User: A tryptophan in a loop near the C-terminus stands out in this site on the ferredoxin subunit of biphenyl dioxygenase, from Pseudomonadota. How does the nanobody meet it?

Target: MADWVDVAPYAEFPPGAVRSVNVEGAQVAVFNLDGTCYAIEDVCTHDGGVLTGGAVEGDEVICPRHGARFCIRTGKVLGPPAYEDVAVFAVRVEGGIVQVRDTRWDERGF

Starting nanobody: QVQLVESGGGLVQAGGSLRLSCAASGFISRTNPMGWYRQAPGKQRELVAAIAFLDRTKYADFVEGRFTISRGNAKNTVYLQMNSLSVEDTAVYYCATVFFRTPYDKYFYWGQGTQVTVSS

The predicted pose of the binder on its target:
């Protein structure tokens, strides 16, 4: 089982906050959208560029390089020039700390 | 649907090398992660190595730099180069890919496995 990785104290991660963290080799962008945290891989599937630093419009992040759009809640690609989804990661608030976990490699429950 | 076929297993002396191959049929996006798992007799299946988007890799601690996962020129093929093999590496090796509906709801496609046997 992969471990939970600390992102930030929740009190220091208000709505609109974004942080990119390394989670066992994956770079993960964590967003607070209206009090609920979401996590997606911090990579544009168009060209491999970083998504953090791009504009956020509602629940969409806009890649700063060429304007590809991704849904922050689901990782779904929403606009060109990207055509493939980004990976999604589990997020929780535990003991007042925002945490993220890479669930891609866990076999539990298969 | 995705089908995975492993090859390259066999009998090898300790200290030797093997290269495993996994060919996928069906649709796999370059953003779908693929990996190698192994299961020794009486043990639970465990991750060996995985490769994700932009060839980002993950290795189990027991690999200790001895194995290398890579993609082939055709994006439907994944390799595991295994060097400095020891008897503890004896297991059935499975190729796998994982799909997510949500971060909490995933499913794997598995190959049938290929036997690796390391003799002392």
């Amino acid at each position: 089982m992969a471990d939970w990785v600390d992102v930030a104290p929740y009190a220091e991660f208000p709505p609109g906050a974004v942080r990119s963290v390394n989670v066992e080799g994956a770079q993960v962008a964590v967003f607070n959208l209206d009090g609920t945290c979401y996590a997606i891989e911090d990579v544009c599937t168009h060209d491999g560029g970083v998504l953090t630093g791009g504009a956020v419009e509602g629940d969409e992040v806009i890649c700063p390089r060429h304007g590809a759009r991704f849904c922050i809640r689901t990782g779904k690609v929403l606009g060109p020039p990207a055509y493939e989804d980004v990976a999604v990661f589990a997020v929780r608030v535990e003991g007042g700390i925002v945490q993220v976990r890479d669930t891609r490699w866990d076999e539990r429950g298969f | 649907q995705v089908q995975l076929v492993e090859s390259g297993g066999g009998l090898v002396q300790a200290g030797g090398s093997l290269r495993l191959s996994c060919a996928a049929s069906g649709f796999i996006s370059r953003t779908n992660p693929m990996g190698w798992y192994r299961q020794a007799p009486g043990k639970q299946r465990e991750l060996v190595a995985a490769i994700a988007f932009l060839d980002r890799t993950k290795y189990a601690d027991f690999v200790e730099g001895r194995f290398t996962i890579s993609r082939g020129n055709a994006k439907n093929t994944v390799y595991l180069q295994m060097n400095s093999l020891s008897v503890e590496d004896t297991a059935v090796y499975y190729c796998a890919t994982v799909f997510f509906r949500t971060p909490y709801d995933k499913y794997f496609y598995w190959g049938q496995g290929t036997q690796v046997t390391v003799s002392s």

Model: That is target Trp105, surrounded by binder Pro33, Leu47, Ala50 and Lys58. Elsewhere, CDR1 meets target Thr45 and Glu84, CDR2 reaches target Val43, and CDR3 covers target Val88 to Ala90. Numbering is sequential along each chain, without an antibody scheme. All structures and outcomes here come from prediction, and none from experiment.

User: Taking the starting design as the reference, what does p.Thr31Tyr in CDR1 do?

Model: The mutant is predicted to bind far worse. Binder Thr31 rests against target Thr45 and Glu84, while the tyrosine version cannot be placed reliably. The ring may be too large for this spot, and the reference stays.

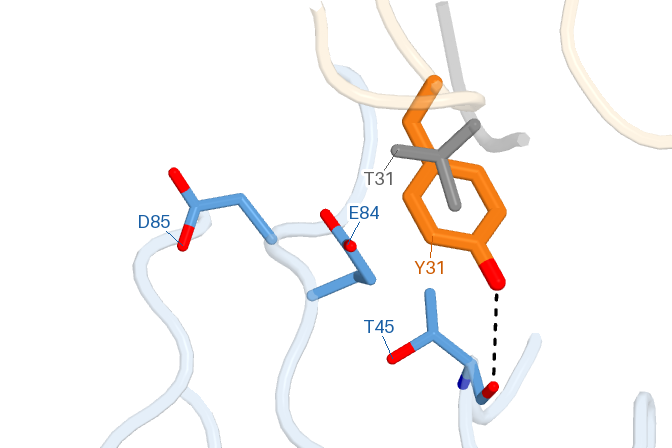
The p.Thr31Tyr change, with the old side chain gray, the new one orange, and target Thr45, Glu84 and Asp85 blue. In every panel, a dashed line is a polar contact in that particular model; the discussion ignores those that don't recur across predictions.

User: And p.Ala50Trp in CDR2?

Model: It is computed to be unfavorable. The alanine's methyl group lies against target Trp105, and tryptophan leaves the binding arrangement uncertain. A second indole probably crowds the target's own.

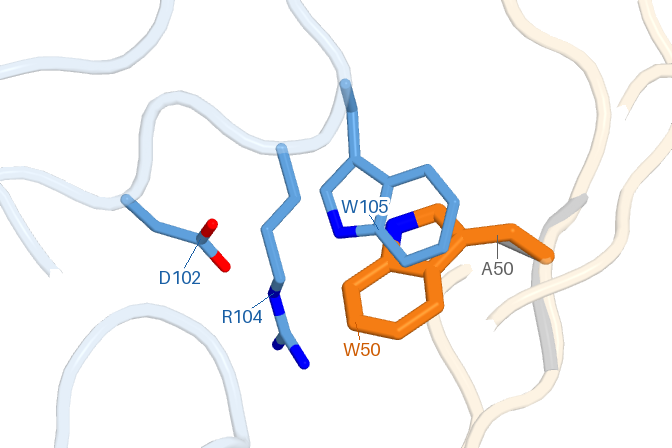
The p.Ala50Trp mutant laid onto the reference pose, with target Asp102, Arg104 and Trp105.

User: What about p.Arg30Ser in CDR1?

Model: This is predicted to impair binding. Binder Arg30 forms a salt bridge with target Glu84 and a hydrogen bond to the backbone of target Thr45. The mutant has no dependable structure to inspect, but serine lacks both the charge and the reach for that role.

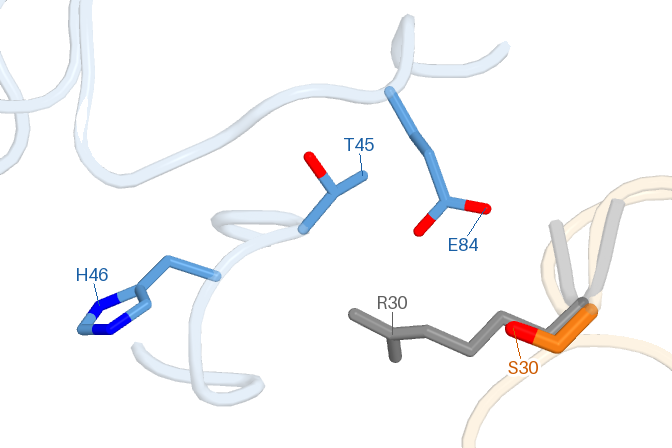
The p.Arg30Ser mutant laid onto the reference pose, with target Thr45, His46 and Glu84.

User: How does the neighboring p.Ser29Asn fare?

Model: It is predicted to bind worse. Binder Ser29 hydrogen-bonds to target Glu84. Asparagine can also donate hydrogen bonds, so its greater length may be the problem, though the mutant's placement is too uncertain to tell.

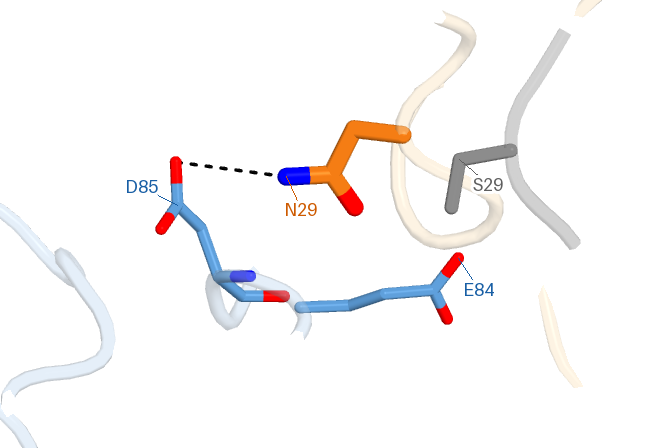
The p.Ser29Asn change beside target Glu84 and Asp85.

User: What happens with p.Thr102Gly in CDR3?

Model: The change is predicted to improve binding, and this mutant becomes the reference. The threonine only grazes target Val88, and glycine is similarly marginal beside target Thr74 and Val88. Binder Lys58 gains a salt bridge to target Asp102, and binder Phe100 trades target Thr103 for Ala87, while binder Pro103 loses its backbone hydrogen bond to target Thr103. Glycine's flexibility may let the loop settle differently.

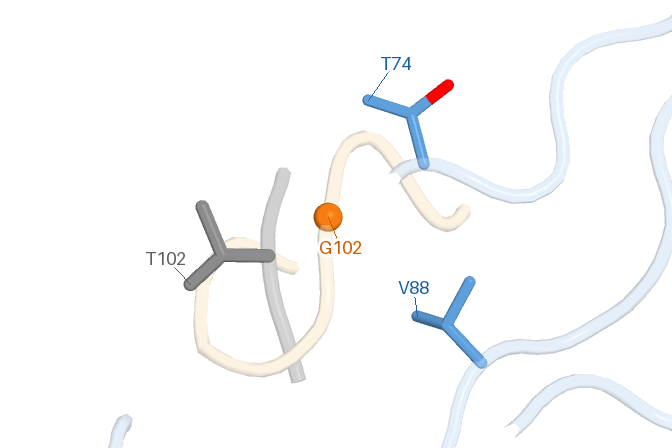
The p.Thr102Gly change beside target Thr74 and Val88.

User: On that reference, what does p.Thr31Ser do?

Model: It is computed to be strongly unfavorable, with no trustworthy pose. Serine keeps the hydroxyl but drops the methyl group. Since tyrosine also fares badly, threonine's compact, branched shape seems to suit the surface at target Thr45 and Glu84.

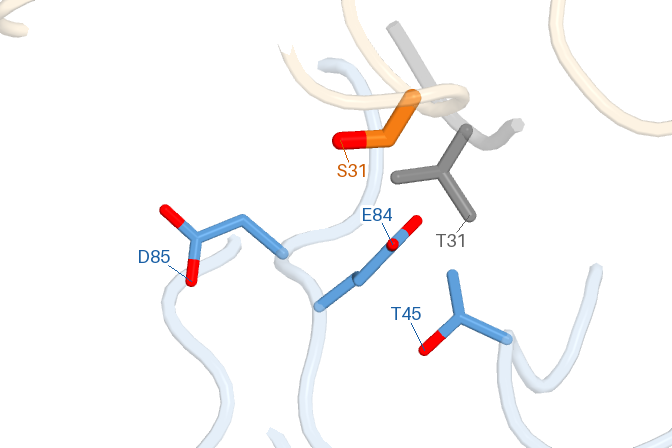
The p.Thr31Ser change with target Thr45, Glu84 and Asp85.

User: And p.Ala52Tyr in CDR2?

Model: This mutant is predicted to bind better and is the new reference. Alanine touches only target Trp105, whereas tyrosine lies against both Arg104 and Trp105 of the target and hydrogen-bonds to the latter. It plausibly fills unused space while adding a polar anchor. Binder Arg30 also gains contacts with target Thr45 and Glu84, although binder Lys58 leaves target Asp102 and Trp105, and binder Arg45 loses its packing against target Glu107.

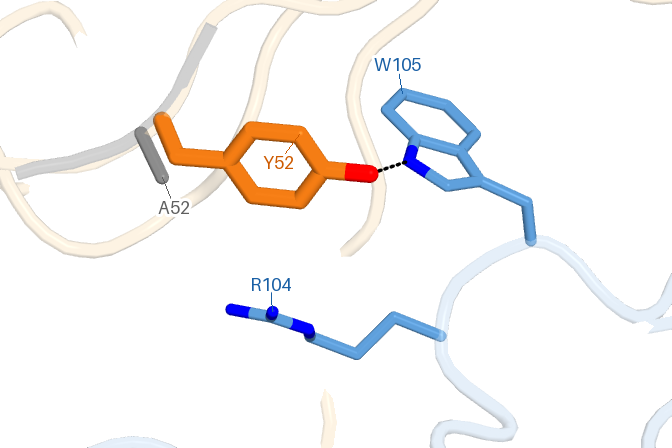
The p.Ala52Tyr change with target Arg104 and Trp105.

User: What about p.Phe53Val, next door?

Model: Binding is predicted to be much worse. The ring of binder Phe53 covers target Val43 and Thr45, and with valine no convincing complex emerges. Valine is hydrophobic too, but probably too short to span that patch.

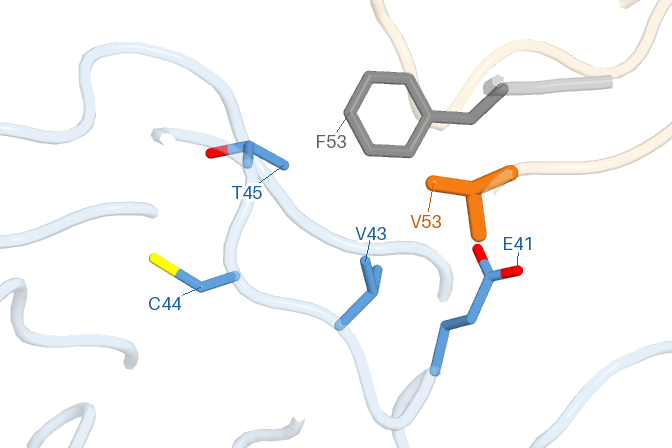
The p.Phe53Val change with target Glu41, Val43, Cys44 and Thr45.

User: How does p.Leu54Asp, also in CDR2, fare?

Model: It is predicted to impair binding severely. Binder Leu54 merely brushes target Val43 and Gly48, and the mutant's pose is unresolved, so contacts do not explain the size of the effect. Repulsion from target Glu41 is one possibility.

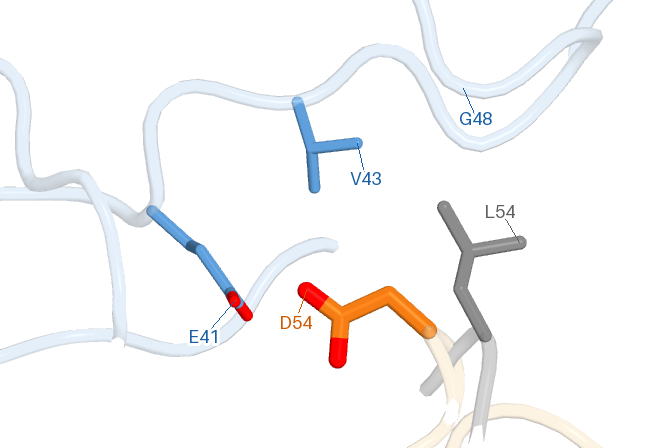
The p.Leu54Asp mutant laid onto the reference pose, with target Glu41, Val43 and Gly48.

User: What does p.Ala50Leu do?

Model: The mutant is predicted to bind far worse and cannot be positioned with confidence. Leucine and tryptophan both fall behind alanine, which suggests that target Trp105 leaves room here for only a small side chain.

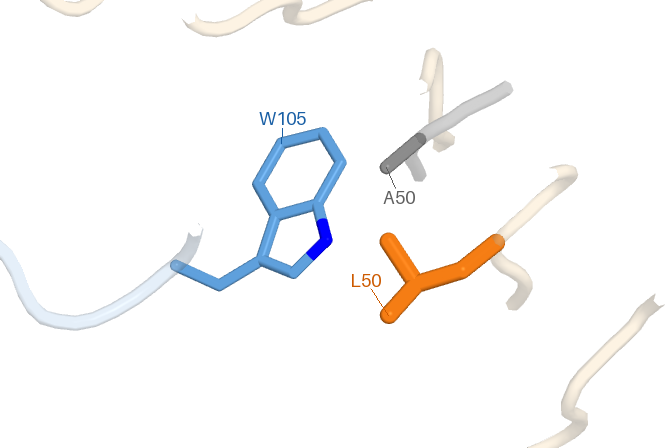
The p.Ala50Leu change beside target Trp105.

User: And p.Val98Thr in CDR3?

Model: That change is computed to be unfavorable. Binder Val98 contacts target Arg104 and Trp105, while threonine keeps only the tryptophan. The two side chains have nearly the same shape, so this position appears to prefer a methyl group to a hydroxyl.

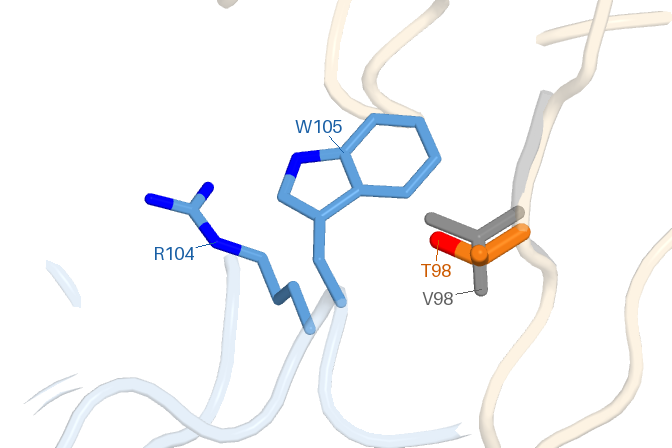
The p.Val98Thr change with target Arg104 and Trp105.

User: What follows from p.Pro33Met in CDR1?

Model: It is predicted to impair binding. Methionine keeps proline's contact with target Trp105 and adds target Ala87, but the pose shifts. Binder Tyr52 gains hydrogen bonds to target Glu41 and Arg104, while binder Ser29 and Arg30 lose theirs at target Glu84 and Thr45. Disturbing CDR1 apparently costs more than the new contacts return.

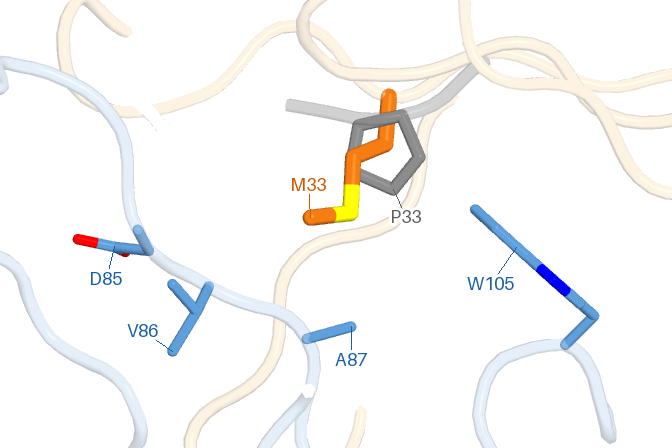
The p.Pro33Met change, with the old binder laid onto the new pose, beside target Asp85, Val86, Ala87 and Trp105.

User: How about p.Arg30Lys?

Model: This mutant is predicted to bind much worse. Lysine still hydrogen-bonds to the backbone of target Thr45 and touches target Glu84, but the salt bridge and backbone hydrogen bond to that glutamate disappear. Binder Arg56 also loses its hold on target Glu24 and Ala26, despite added packing elsewhere. Charge alone seems insufficient, and arginine's broad guanidinium group probably supplies the geometry.

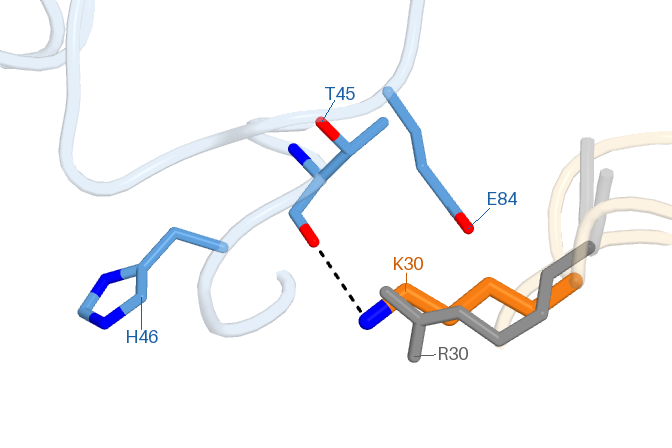
The p.Arg30Lys change with target Thr45, His46 and Glu84.

User: What does p.Arg56Ser in CDR2 do?

Model: It is computed to be highly unfavorable. In the reference, binder Arg56 hydrogen-bonds to the backbone of target Glu24 and lies along target Gly25 and Ala26, albeit near the like charge of target Arg104. Serine removes that repulsion but manages only a hydrogen bond to the backbone of target Gly25, and binder Arg30 loses contacts with target Thr45 and Glu84. Arginine's reach seems to outweigh its electrostatic cost.

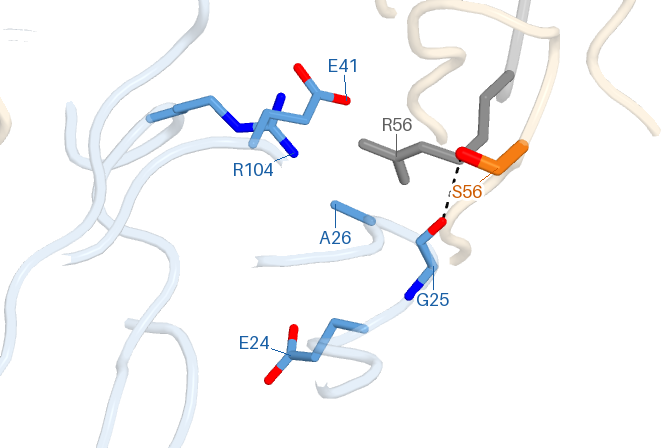
The p.Arg56Ser change with target Glu24, Gly25, Ala26, Glu41 and Arg104.

User: And p.Pro103Gln in CDR3?

Model: The change is predicted to impair binding greatly. Binder Pro103 nestles against target Val88, Phe89 and Ala90, and in the current reference its backbone again hydrogen-bonds to target Thr103. Glutamine gives no reliable pose, perhaps because it removes both a nonpolar ring and a restraint on the loop.

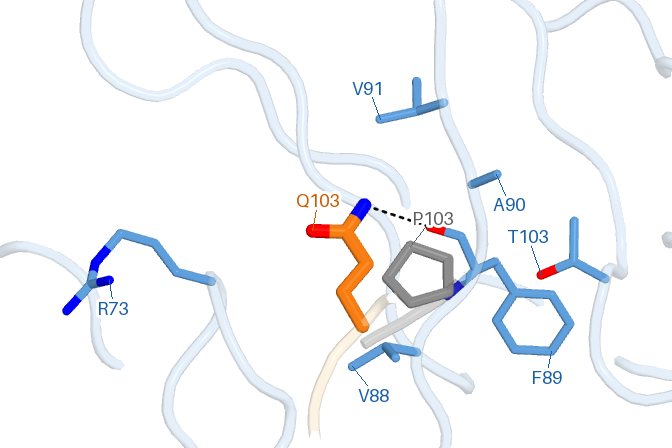
The p.Pro103Gln change with target Val88, Phe89, Ala90 and Thr103.

User: What about p.Lys106Leu in the same loop?

Model: It is predicted to bind far worse. Binder Lys106 hydrogen-bonds to the backbones of target Thr103 and Asp106, and rests against target Arg104, Asp106 and Gly109. The mutant's arrangement is uncertain, but leucine's side chain cannot donate hydrogen bonds, a likely cause.

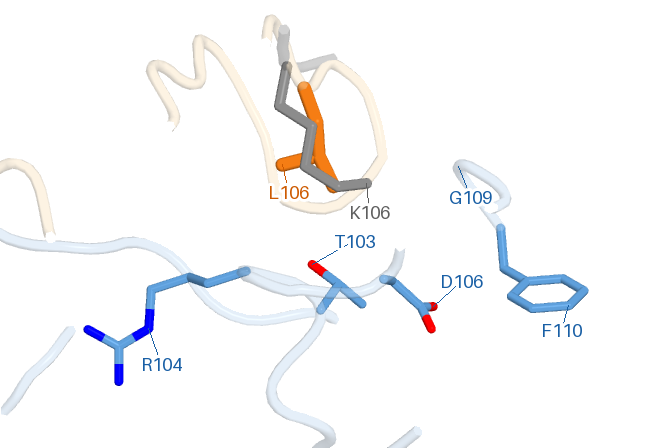
The p.Lys106Leu change with target Thr103, Arg104, Asp106 and Gly109.

User: How does p.Arg30Phe fare?

Model: This is computed to be very unfavorable. Phenylalanine still leans on target Glu84 but makes none of arginine's polar contacts. Hydrogen bonds from binder Thr31 to target Asp85 and from binder Arg56 to target Glu24 also vanish. Alongside serine and lysine, this suggests the position needs length, charge and hydrogen-bonding geometry together.

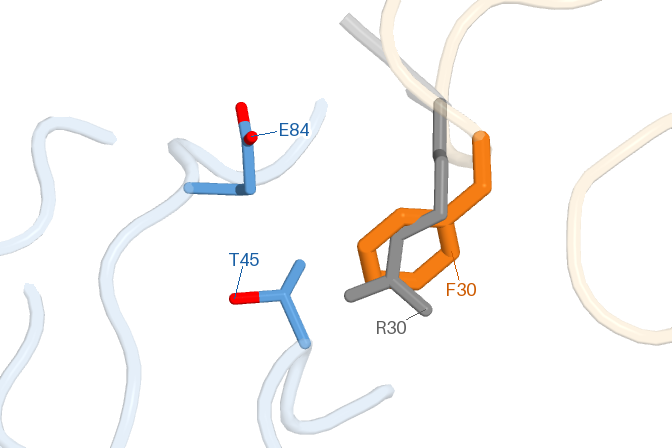
The p.Arg30Phe change with target Thr45 and Glu84.

User: What happens with p.Phe100Met in CDR3?

Model: It is computed to be favorable and joins the reference. Phenylalanine contacts target Ala87 and Arg104, whereas methionine contacts target Val88 and Arg104. Binder Tyr37 also gains packing against target Glu107. A flexible nonpolar chain may follow this surface more closely than a rigid ring.

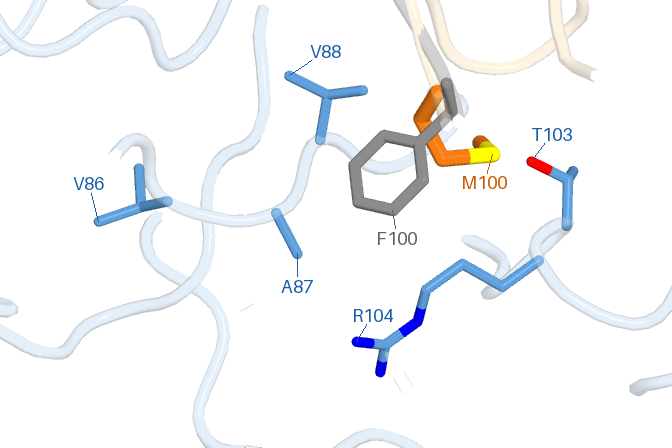
The p.Phe100Met change with target Ala87, Val88, Thr103 and Arg104.

User: And p.Met34Ile in CDR1?

Model: The mutant is predicted to bind worse, so methionine stays. Either residue only skims target Trp105. However, binder Tyr37 loses its hydrogen bond to that tryptophan's backbone, binder Arg45 loses its salt bridge to target Glu107, and binder Phe108 trades target Asp106 for Phe110. The effect looks indirect, possibly through the nanobody's internal packing.

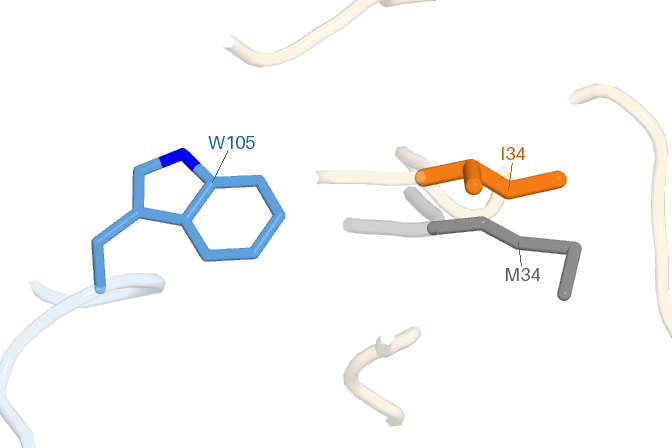
The p.Met34Ile change near target Trp105.

User: Which design comes out best, and what does this target want from a binder?

Model: The best is p.Ala52Tyr/p.Phe100Met/p.Thr102Gly, predicted to bind far better than the start, with a confidently modelled interface.

Final nanobody: QVQLVESGGGLVQAGGSLRLSCAASGFISRTNPMGWYRQAPGKQRELVAAIYFLDRTKYADFVEGRFTISRGNAKNTVYLQMNSLSVEDTAVYYCATVFMRGPYDKYFYWGQGTQVTVSS

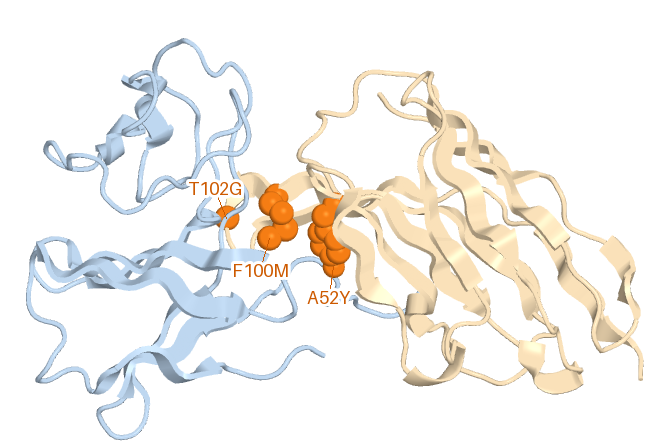
The final complex, with the target pale blue, the binder pale orange, and the side chains changed by p.Ala52Tyr/p.Phe100Met/p.Thr102Gly as orange spheres.

The predictions favor a close fit around target Arg104 and Trp105, built from the binder's small Ala50, compact nonpolar Pro33 and Val98, hydrogen-bonding aromatic Tyr52 and flexible Met100. They also favor rings at binder Phe53, over target Val43 and Thr45, and at binder Pro103, against target Val88 to Ala90, with glycine just before that proline.

On the polar side, they favor binder Arg30 at target Glu84 and Thr45, flanked by the short hydroxyl-bearing Ser29 and Thr31. The binder's long, basic Arg56 and Lys106 reach the target's backbone, while its Arg45 and Lys58 pair with target Glu107 and Glu24, although no mutant tests those two directly.

In the binder, the predictions argue against bulk at position 50, an acid at 54, a hydroxyl at 98 and nonpolar replacements at 30 or 106. Even conservative changes at 30, 31 and 34 are computed to be unfavorable, so similar chemistry is no guarantee of a similar fit.